Edits to a minibinder against an Acidimicrobiales N-acetyltransferase

The target is an N-acetyltransferase from Acidimicrobiales.

Target sequence: MTQTAPDDLEVLHDEEADRYLLRRGGDLVGTLAYRSVDRPGADTVNVFSTTISPAVRGQGLGEVLVRGALDDLRTRGTSVMASCWYVADFLDANADYQDLRADG

Starting binder sequence: QGIEFSIYFEVDDKYLNIELEEDGYLVLSIGDPNRKPKEPEKEIKIPLTEEEFEKLLNLMPEIDPEELEKKMTAEEAEEYVKKIVEEIKNQ

The two are predicted to dock like this:
Amino acid sequence: MTQTAPDDLEVLHDEEADRYLLRRGGDLVGTLAYRSVDRPGADTVNVFSTTISPAVRGQGLGEVLVRGALDDLRTRGTSVMASCWYVADFLDANADYQDLRADG
Amino acid sequence: QGIEFSIYFEVDDKYLNIELEEDGYLVLSIGDPNRKPKEPEKEIKIPLTEEEFEKLLNLMPEIDPEELEKKMTAEEAEEYVKKIVEEIKNQ
């Protein structure tokens, strides 16, 4: 909730819908969807979908959404599985988020 | 660059992955979830305009993957996705 980026970007957690939303100037421009995973230990979610509106693709906004979501999940103590290839690739490329990864 | 649309689910004994690649091609990949996810058995590429992609984005979050995973074979799920895309293109 506290992350602000240039150009009025905001990542919000819609906990009722199991989604993180990326807004730009109030307009919804991206969504990251997850579902809870039933396993022992810490709470775990599986991120299965990441979407950015085609009107704003190629501007690095997918990375903003993923970073915002993962940062929030870290503060909640939630581990992450990523079946969606976009986030799986992001985790593979970004060592500073590997501590969240549950599949390891 | 960058694939900023990615949805993954498993039906029957296959995975289905849907991504946006190259300037608006929607790519449906189907393969064995017990092998590397980026080595699909089948790949279908469908060109979408920005308008068509916006319509798809509005529909996909309303699709319940659990229902697909419980009620369809992989072939049926493939055809279901293709039918949605065809309906979008006919609007």

All structures and outcomes described here are computed predictions, and none has been tested experimentally.

1. The first candidate, E54Q, alters a glutamate in the binder's first helix that hydrogen-bonds to target S53 and rests against target P54. The edit is predicted to leave binding essentially unchanged. Glutamine keeps the proline contact but loses the hydrogen bond, which suggests that neither this bond nor the charge is essential. The starting design is retained.

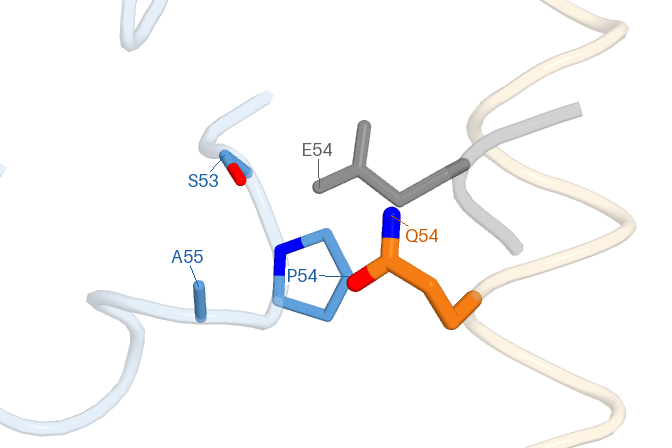
E54Q beside target S53, P54 and A55, with the old side chain in gray, the new one in orange and target residues in blue. Dashes in these pictures mark polar contacts in a single prediction; the description keeps to bonds found in a majority of the models.

2. N17S+E54A shortens that glutamate along with a second-strand asparagine lying against target W85. With these edits, the modelled binder appears to bind less tightly, and the pair is dropped. The model cannot place it reliably on the target. Smaller side chains may cover target W85 and P54 less well, but the two effects cannot be separated.

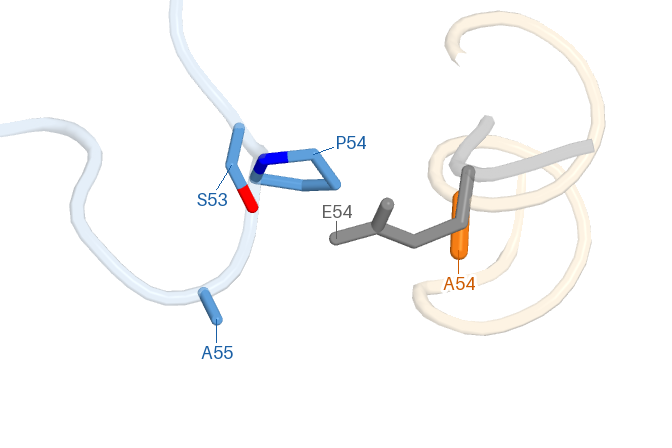
E54A, overlaid on the earlier design's pose, near target S53, P54 and A55.

3. F53L replaces a first-helix phenylalanine that touches target P54. The variant's predicted affinity is roughly maintained. Leucine still meets the proline and also reaches target R57, while binder E4 loses its hold on target G62. A hydrophobic side chain without a ring seems sufficient here, but the edit is not carried forward.

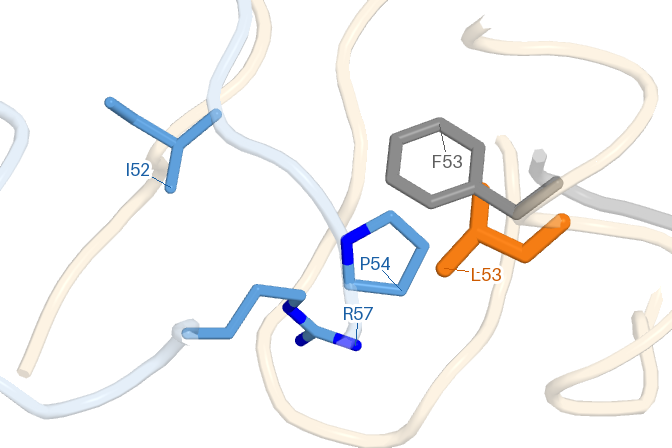
F53L among target I52, P54 and R57.

4. E4R+F53Y adds a hydroxyl to the same phenylalanine and reverses a charge in the first strand. There, binder E4 pairs its backbone with target I52, touches target I52, G62 and Y86, and hydrogen-bonds to the backbone of target G58 and G62. With these edits in place, the target is predicted to be engaged worse than by the best design so far. No dependable pose emerges, and both are discarded. Arginine may be ill suited to backbone groups that accommodate a carboxylate, although the tyrosine could also contribute.

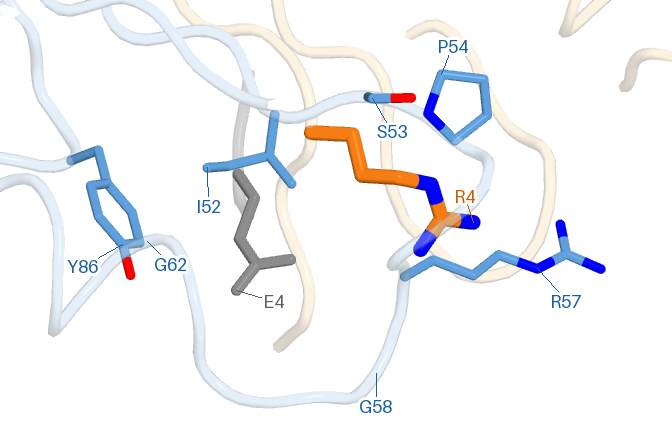
E4R amid target I52, R57, G58, G62 and Y86.

5. I3R+Y8F changes a loop isoleucine that only grazes target Y86 and a first-strand tyrosine that pairs its backbone with target F48 and contacts target S83. The modelled interaction keeps about the strength of the best design so far, which stays in place. Binder R3 finds no lasting partner, while F8 preserves the tyrosine's contacts and adds target W85. The hydroxyl therefore looks dispensable.

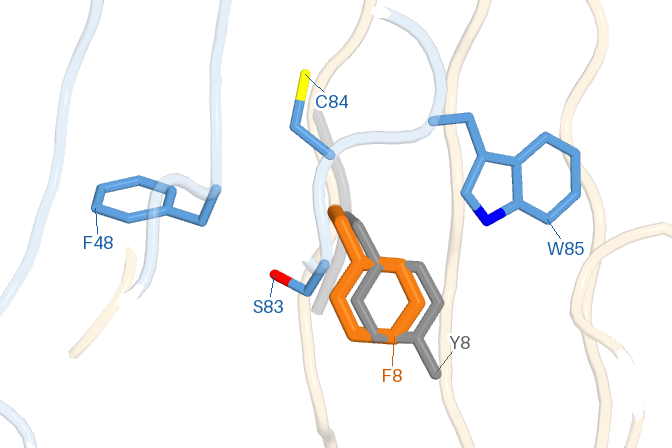
Y8F beside target F48, S83, C84 and W85.

6. Y8L+Y15W removes the ring next to target S83 and enlarges a second-strand tyrosine that leans on target W85. The variant's predicted affinity probably sinks below that of the best design so far, and it is set aside. Its position on the target is uncertain. Leucine may fit less well than a flat ring, or the larger indole may crowd target W85.

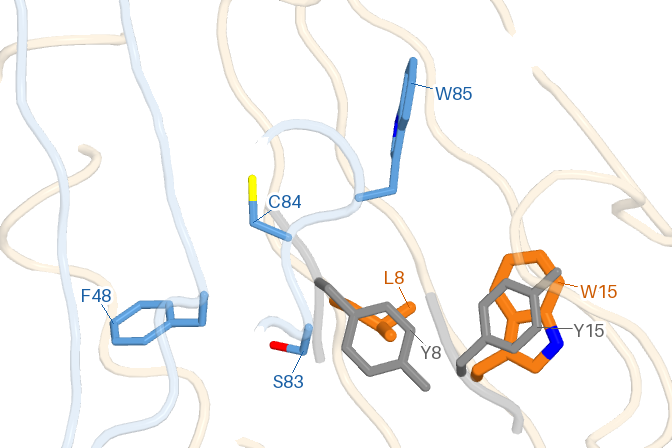
Y8L+Y15W near target F48, S83, C84 and W85.

7. E50D shortens a first-helix glutamate in contact with target P54. The edit leaves predicted binding about the same and is not adopted. Aspartate retains the proline contact and forms a salt bridge with target R57. Such a bridge may add little because pairing charges costs them some of their hydration.

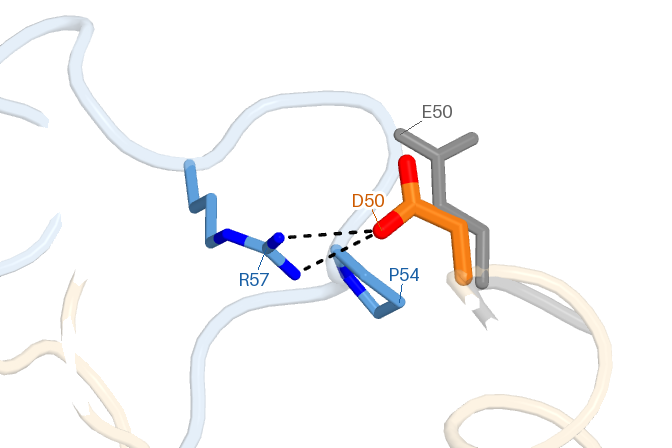
E50D next to target P54 and R57.

8. Y8F+N17D trims the tyrosine beside target S83 and turns the asparagine against target W85 into an acid. With these edits, the binder appears in the model to bind less tightly. No reliable complex is obtained, and neither edit is kept. Because Y8F is tolerated in candidate 5, albeit with I3R, suspicion falls on N17D, whose negative charge may sit poorly against the tryptophan ring.

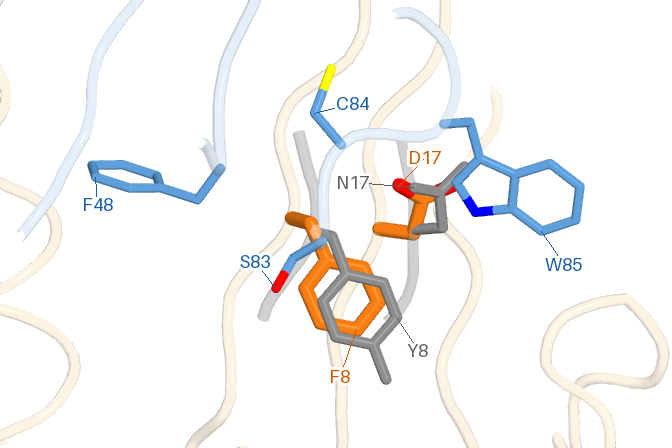
Y8F+N17D near target F48, S83, C84 and W85.

9. Y8D+E50Q puts an acid in place of the tyrosine at target S83 and neutralizes the glutamate at target P54. The variant's computed affinity decreases, so the starting design stands. The model gives no trustworthy arrangement of the two chains. Aspartate lacks a ring and generally favors strands poorly, making Y8D a plausible cause, although E50Q is not tested alone.

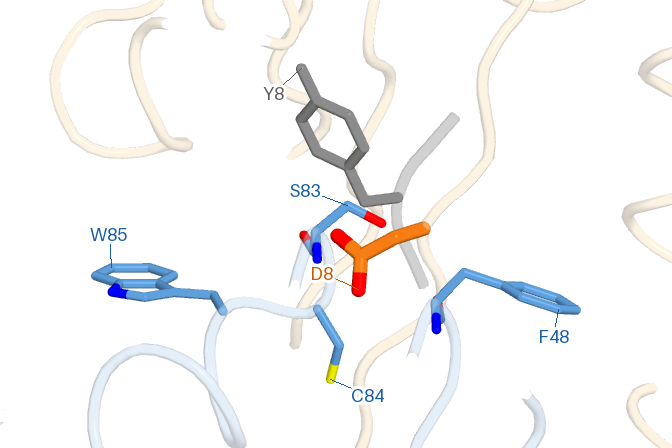
Y8D beside target F48, S83, C84 and W85.

10. L57F enlarges a first-helix leucine lying against target T51 and S53. With L57F in place, the target is predicted to be engaged better, and this candidate becomes the best design so far. The ring keeps both contacts and extends to target V29, G30, I52 and P54, while binder Y8 gains target W85. Broader surface burial is a likely explanation in this setting.

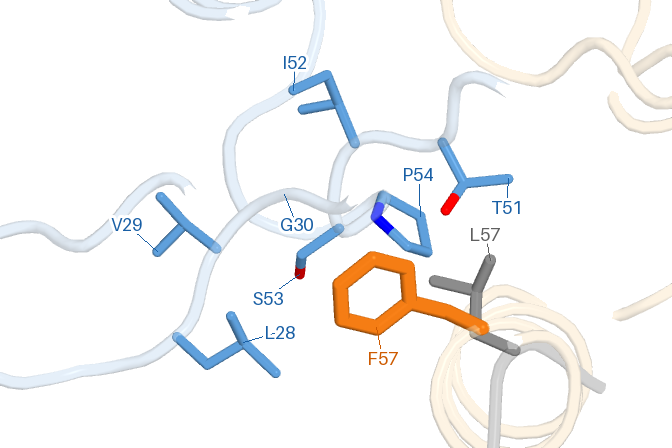
L57F with target V29, G30, T51, I52, S53 and P54.

11. F5Y+P65A alters a first-strand phenylalanine touching target T51 and a second-helix proline touching target F48. The predicted interaction keeps roughly the strength of the best design so far, and the pair is not retained. Both replacements preserve those contacts, and binder F9 also meets target F48. Neither the added hydroxyl nor the missing proline ring seems to matter much.

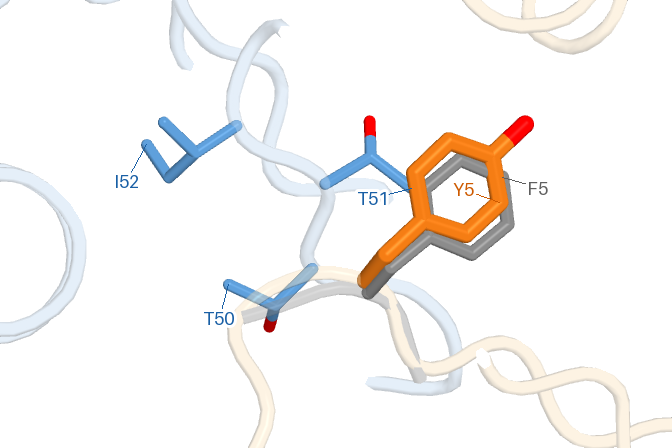
F5Y alongside target T50, T51 and I52.

12. E4V+K38R replaces the first-strand glutamate that contacts target I52, G58, G62 and Y86, together with a loop lysine resting on target W85. The variant's predicted affinity probably rises above that of the best design so far, and both edits are carried forward. Binder V4 keeps the backbone pairing with target I52 and trades the other contacts for target R57. Binder R38 stays on target W85 and forms a salt bridge with target D89. Elsewhere, binder S6 gains a backbone hydrogen bond to target S49, though some other contacts lapse. Valine's preference for strands and arginine's flat, charged head could each help.

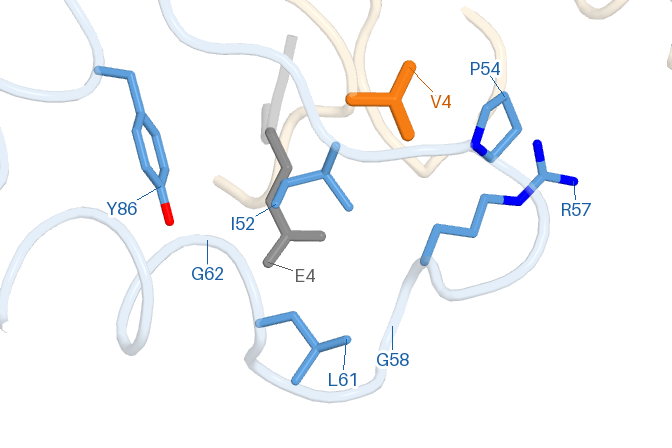
E4V among target I52, P54, R57, G58, G62 and Y86.

13. S6Y+E54I changes a first-strand serine whose backbone bonds to target S49 and T50, and a helical glutamate that now only brushes target P54. The pair weakens predicted binding and is dropped. Binder Y6 keeps the backbone bonds and reaches target C84, W85 and Y86, while I54 settles against target P54. These added contacts do not explain the loss.

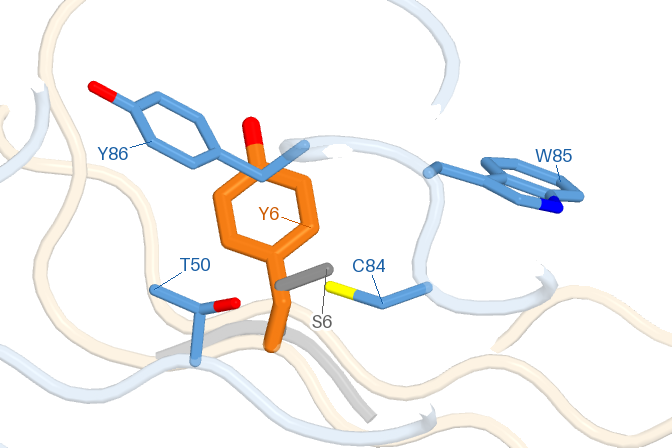
S6Y near target T50, C84, W85 and Y86.

14. V4G+R38P replaces the valine beside target I52 and R57 and the arginine that engages target W85 and D89. With these edits, the modelled binder appears to bind far less tightly, and they are discarded. Binder G4 keeps only its backbone pairing, and P38 has no steady partner. Binder S6 also loses its bond to target S49, and binder E22 leaves target R57 and G58. A more flexible strand and the missing arginine contacts may both contribute.

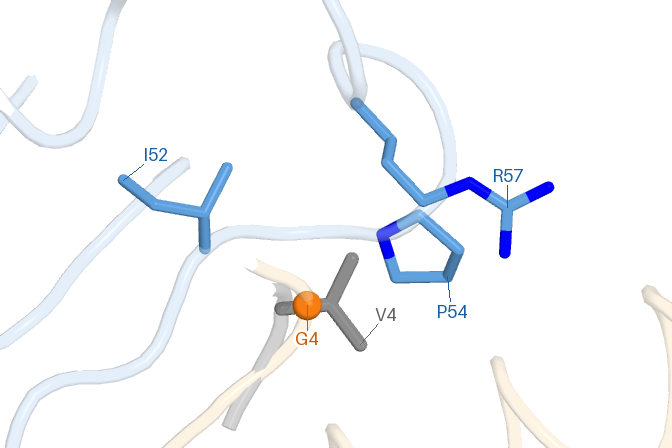
V4G beside target I52, P54 and R57.

15. E50D+E69V alters glutamates in the first and second helices, which form salt bridges with target R57 and R35, respectively. The variant's predicted affinity decreases, and it is not kept. Binder D50 preserves its bridge, but V69 makes no stable contact. Although binder E66 takes over target R35, the backbone bonds from binder S6 to target S49 and from binder Y8 to target F48 disappear. E50D alone is neutral in an earlier background, so E69V is the likelier cause, perhaps by loosening this end of the interface.

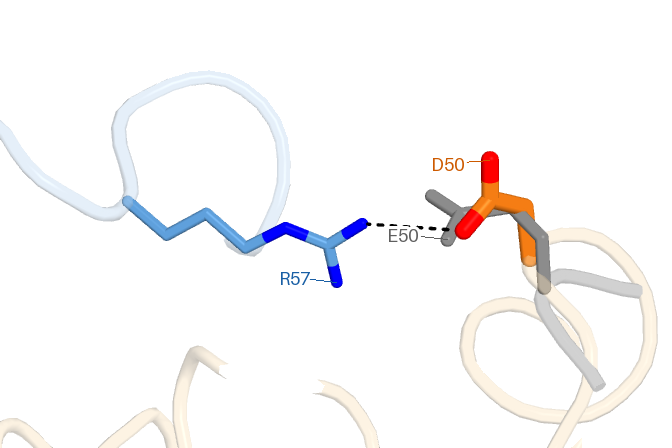
E50D next to target R57.

16. I3V shortens the loop isoleucine, which now lies against target Y86. With I3V in place, the target is predicted to be engaged about as well as by the best design so far, which is retained. Valine keeps the contact, and binder S6 gains a hydrogen bond to the backbone of target Y86. The extra carbon of isoleucine seems to contribute little.

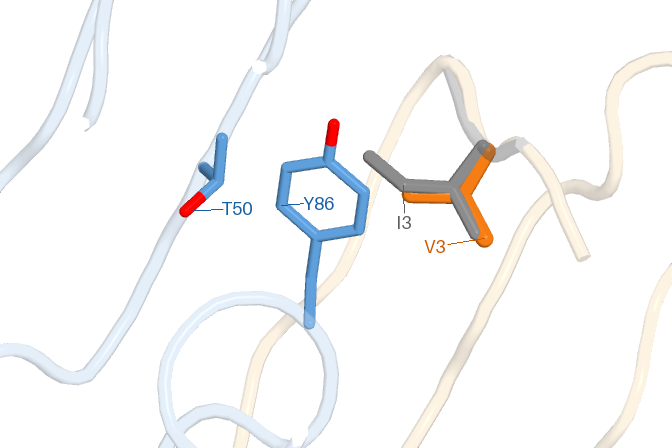
I3V near target T50 and Y86.

17. F5Y+F57A changes the strand phenylalanine on target T51 and the helical phenylalanine that spans target T51 through P54. The predicted interaction gains greatly in strength, and this becomes the best design so far. Binder Y5 only skims target S49, T50 and T51, and A57 touches just target P54. Further along, however, binder S6 and N17 gain hydrogen bonds to the backbone of target Y86 and W85, respectively, and binder Y8 reaches target C84. Removing bulk may let the binder seat differently, outweighing the burial that favors phenylalanine over leucine. F5Y has little effect alongside P65A, but the credit here still belongs to the pair.

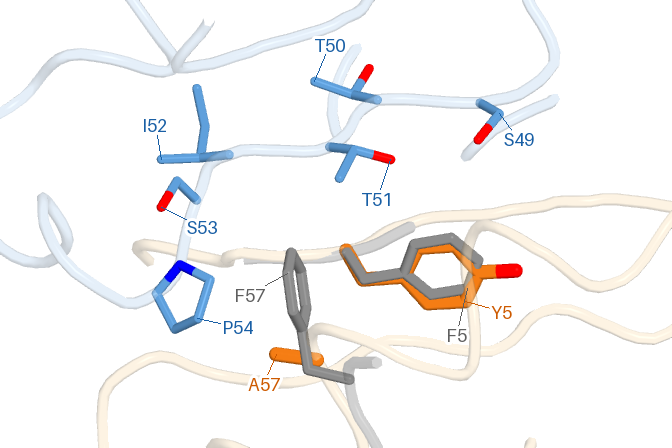
F5Y+F57A along target S49 through P54.

18. R38Q+P61G replaces the loop arginine on target W85 and D89 and a first-helix proline touching target T51. The variant's predicted affinity probably sinks far below that of the best design so far, and the edits are rejected. Binder Q38 stays on target W85 but offers target D89 a hydrogen bond in place of a salt bridge, while G61 loses steady contact. Binder I7, Y8 and N17 also lose interactions. Weaker charge pairing and a more flexible helix are both plausible causes.

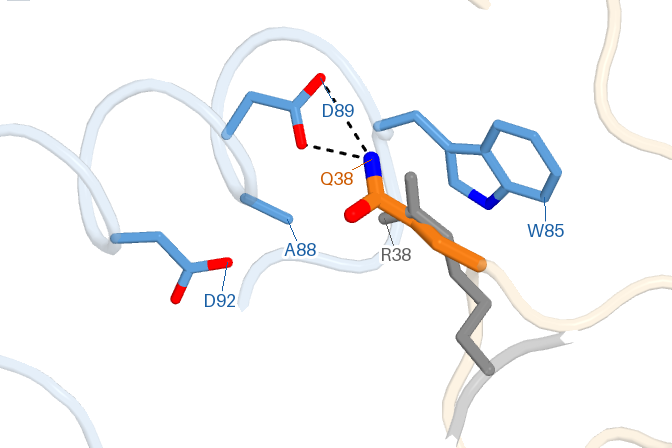
R38Q near target W85, A88, D89 and D92.

The best design overall is candidate 17, which differs from the start by E4V+F5Y+K38R+L57A. It is predicted to bind far better, through a confidently modelled interface.

Final binder sequence: QGIVYSIYFEVDDKYLNIELEEDGYLVLSIGDPNRKPREPEKEIKIPLTEEEFEKLANLMPEIDPEELEKKMTAEEAEEYVKKIVEEIKNQ

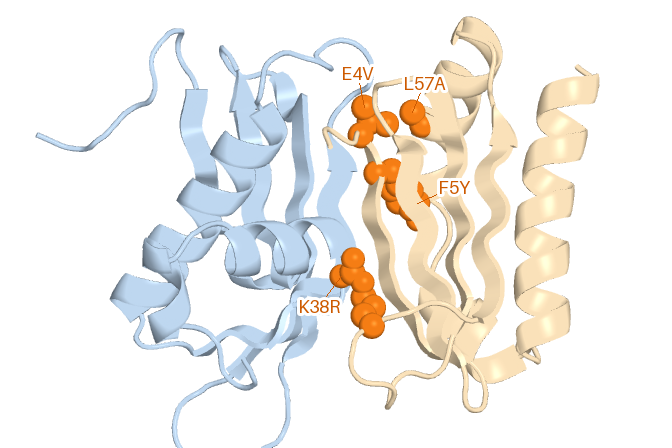
The whole final complex, with the target in pale blue, the binder in pale orange and side chains that differ from the start as orange spheres.

The predictions favor a binder whose first strand pairs with target F48, T50 and I52 through positions 8, 6 and 4, with an aromatic ring at 8, serine at 6 and valine at 4. Target W85 is covered by binder Y15, N17, S29, P40 and R38, whose positive charge also meets target D89. Acids at binder 50 and 54 pair with target R57, and another at 69 with target R35. Binder P61 rests on target T51, and the favored design combines a small residue at 57 with tyrosine at 5. Binder positions 3, 50, 53 and 54 tolerate conservative changes.

The predictions disfavor variants with glycine or arginine at binder position 4, tyrosine at 6, a nonaromatic residue at 8, serine or aspartate at 17, or no charge at 38 or 69, as well as those carrying Y15W or P61G. Each of these is tested only alongside another edit, so the cautions are provisional. Overall, the predictions favor preserving strand pairing and the contacts around target W85 over simply adding bulk.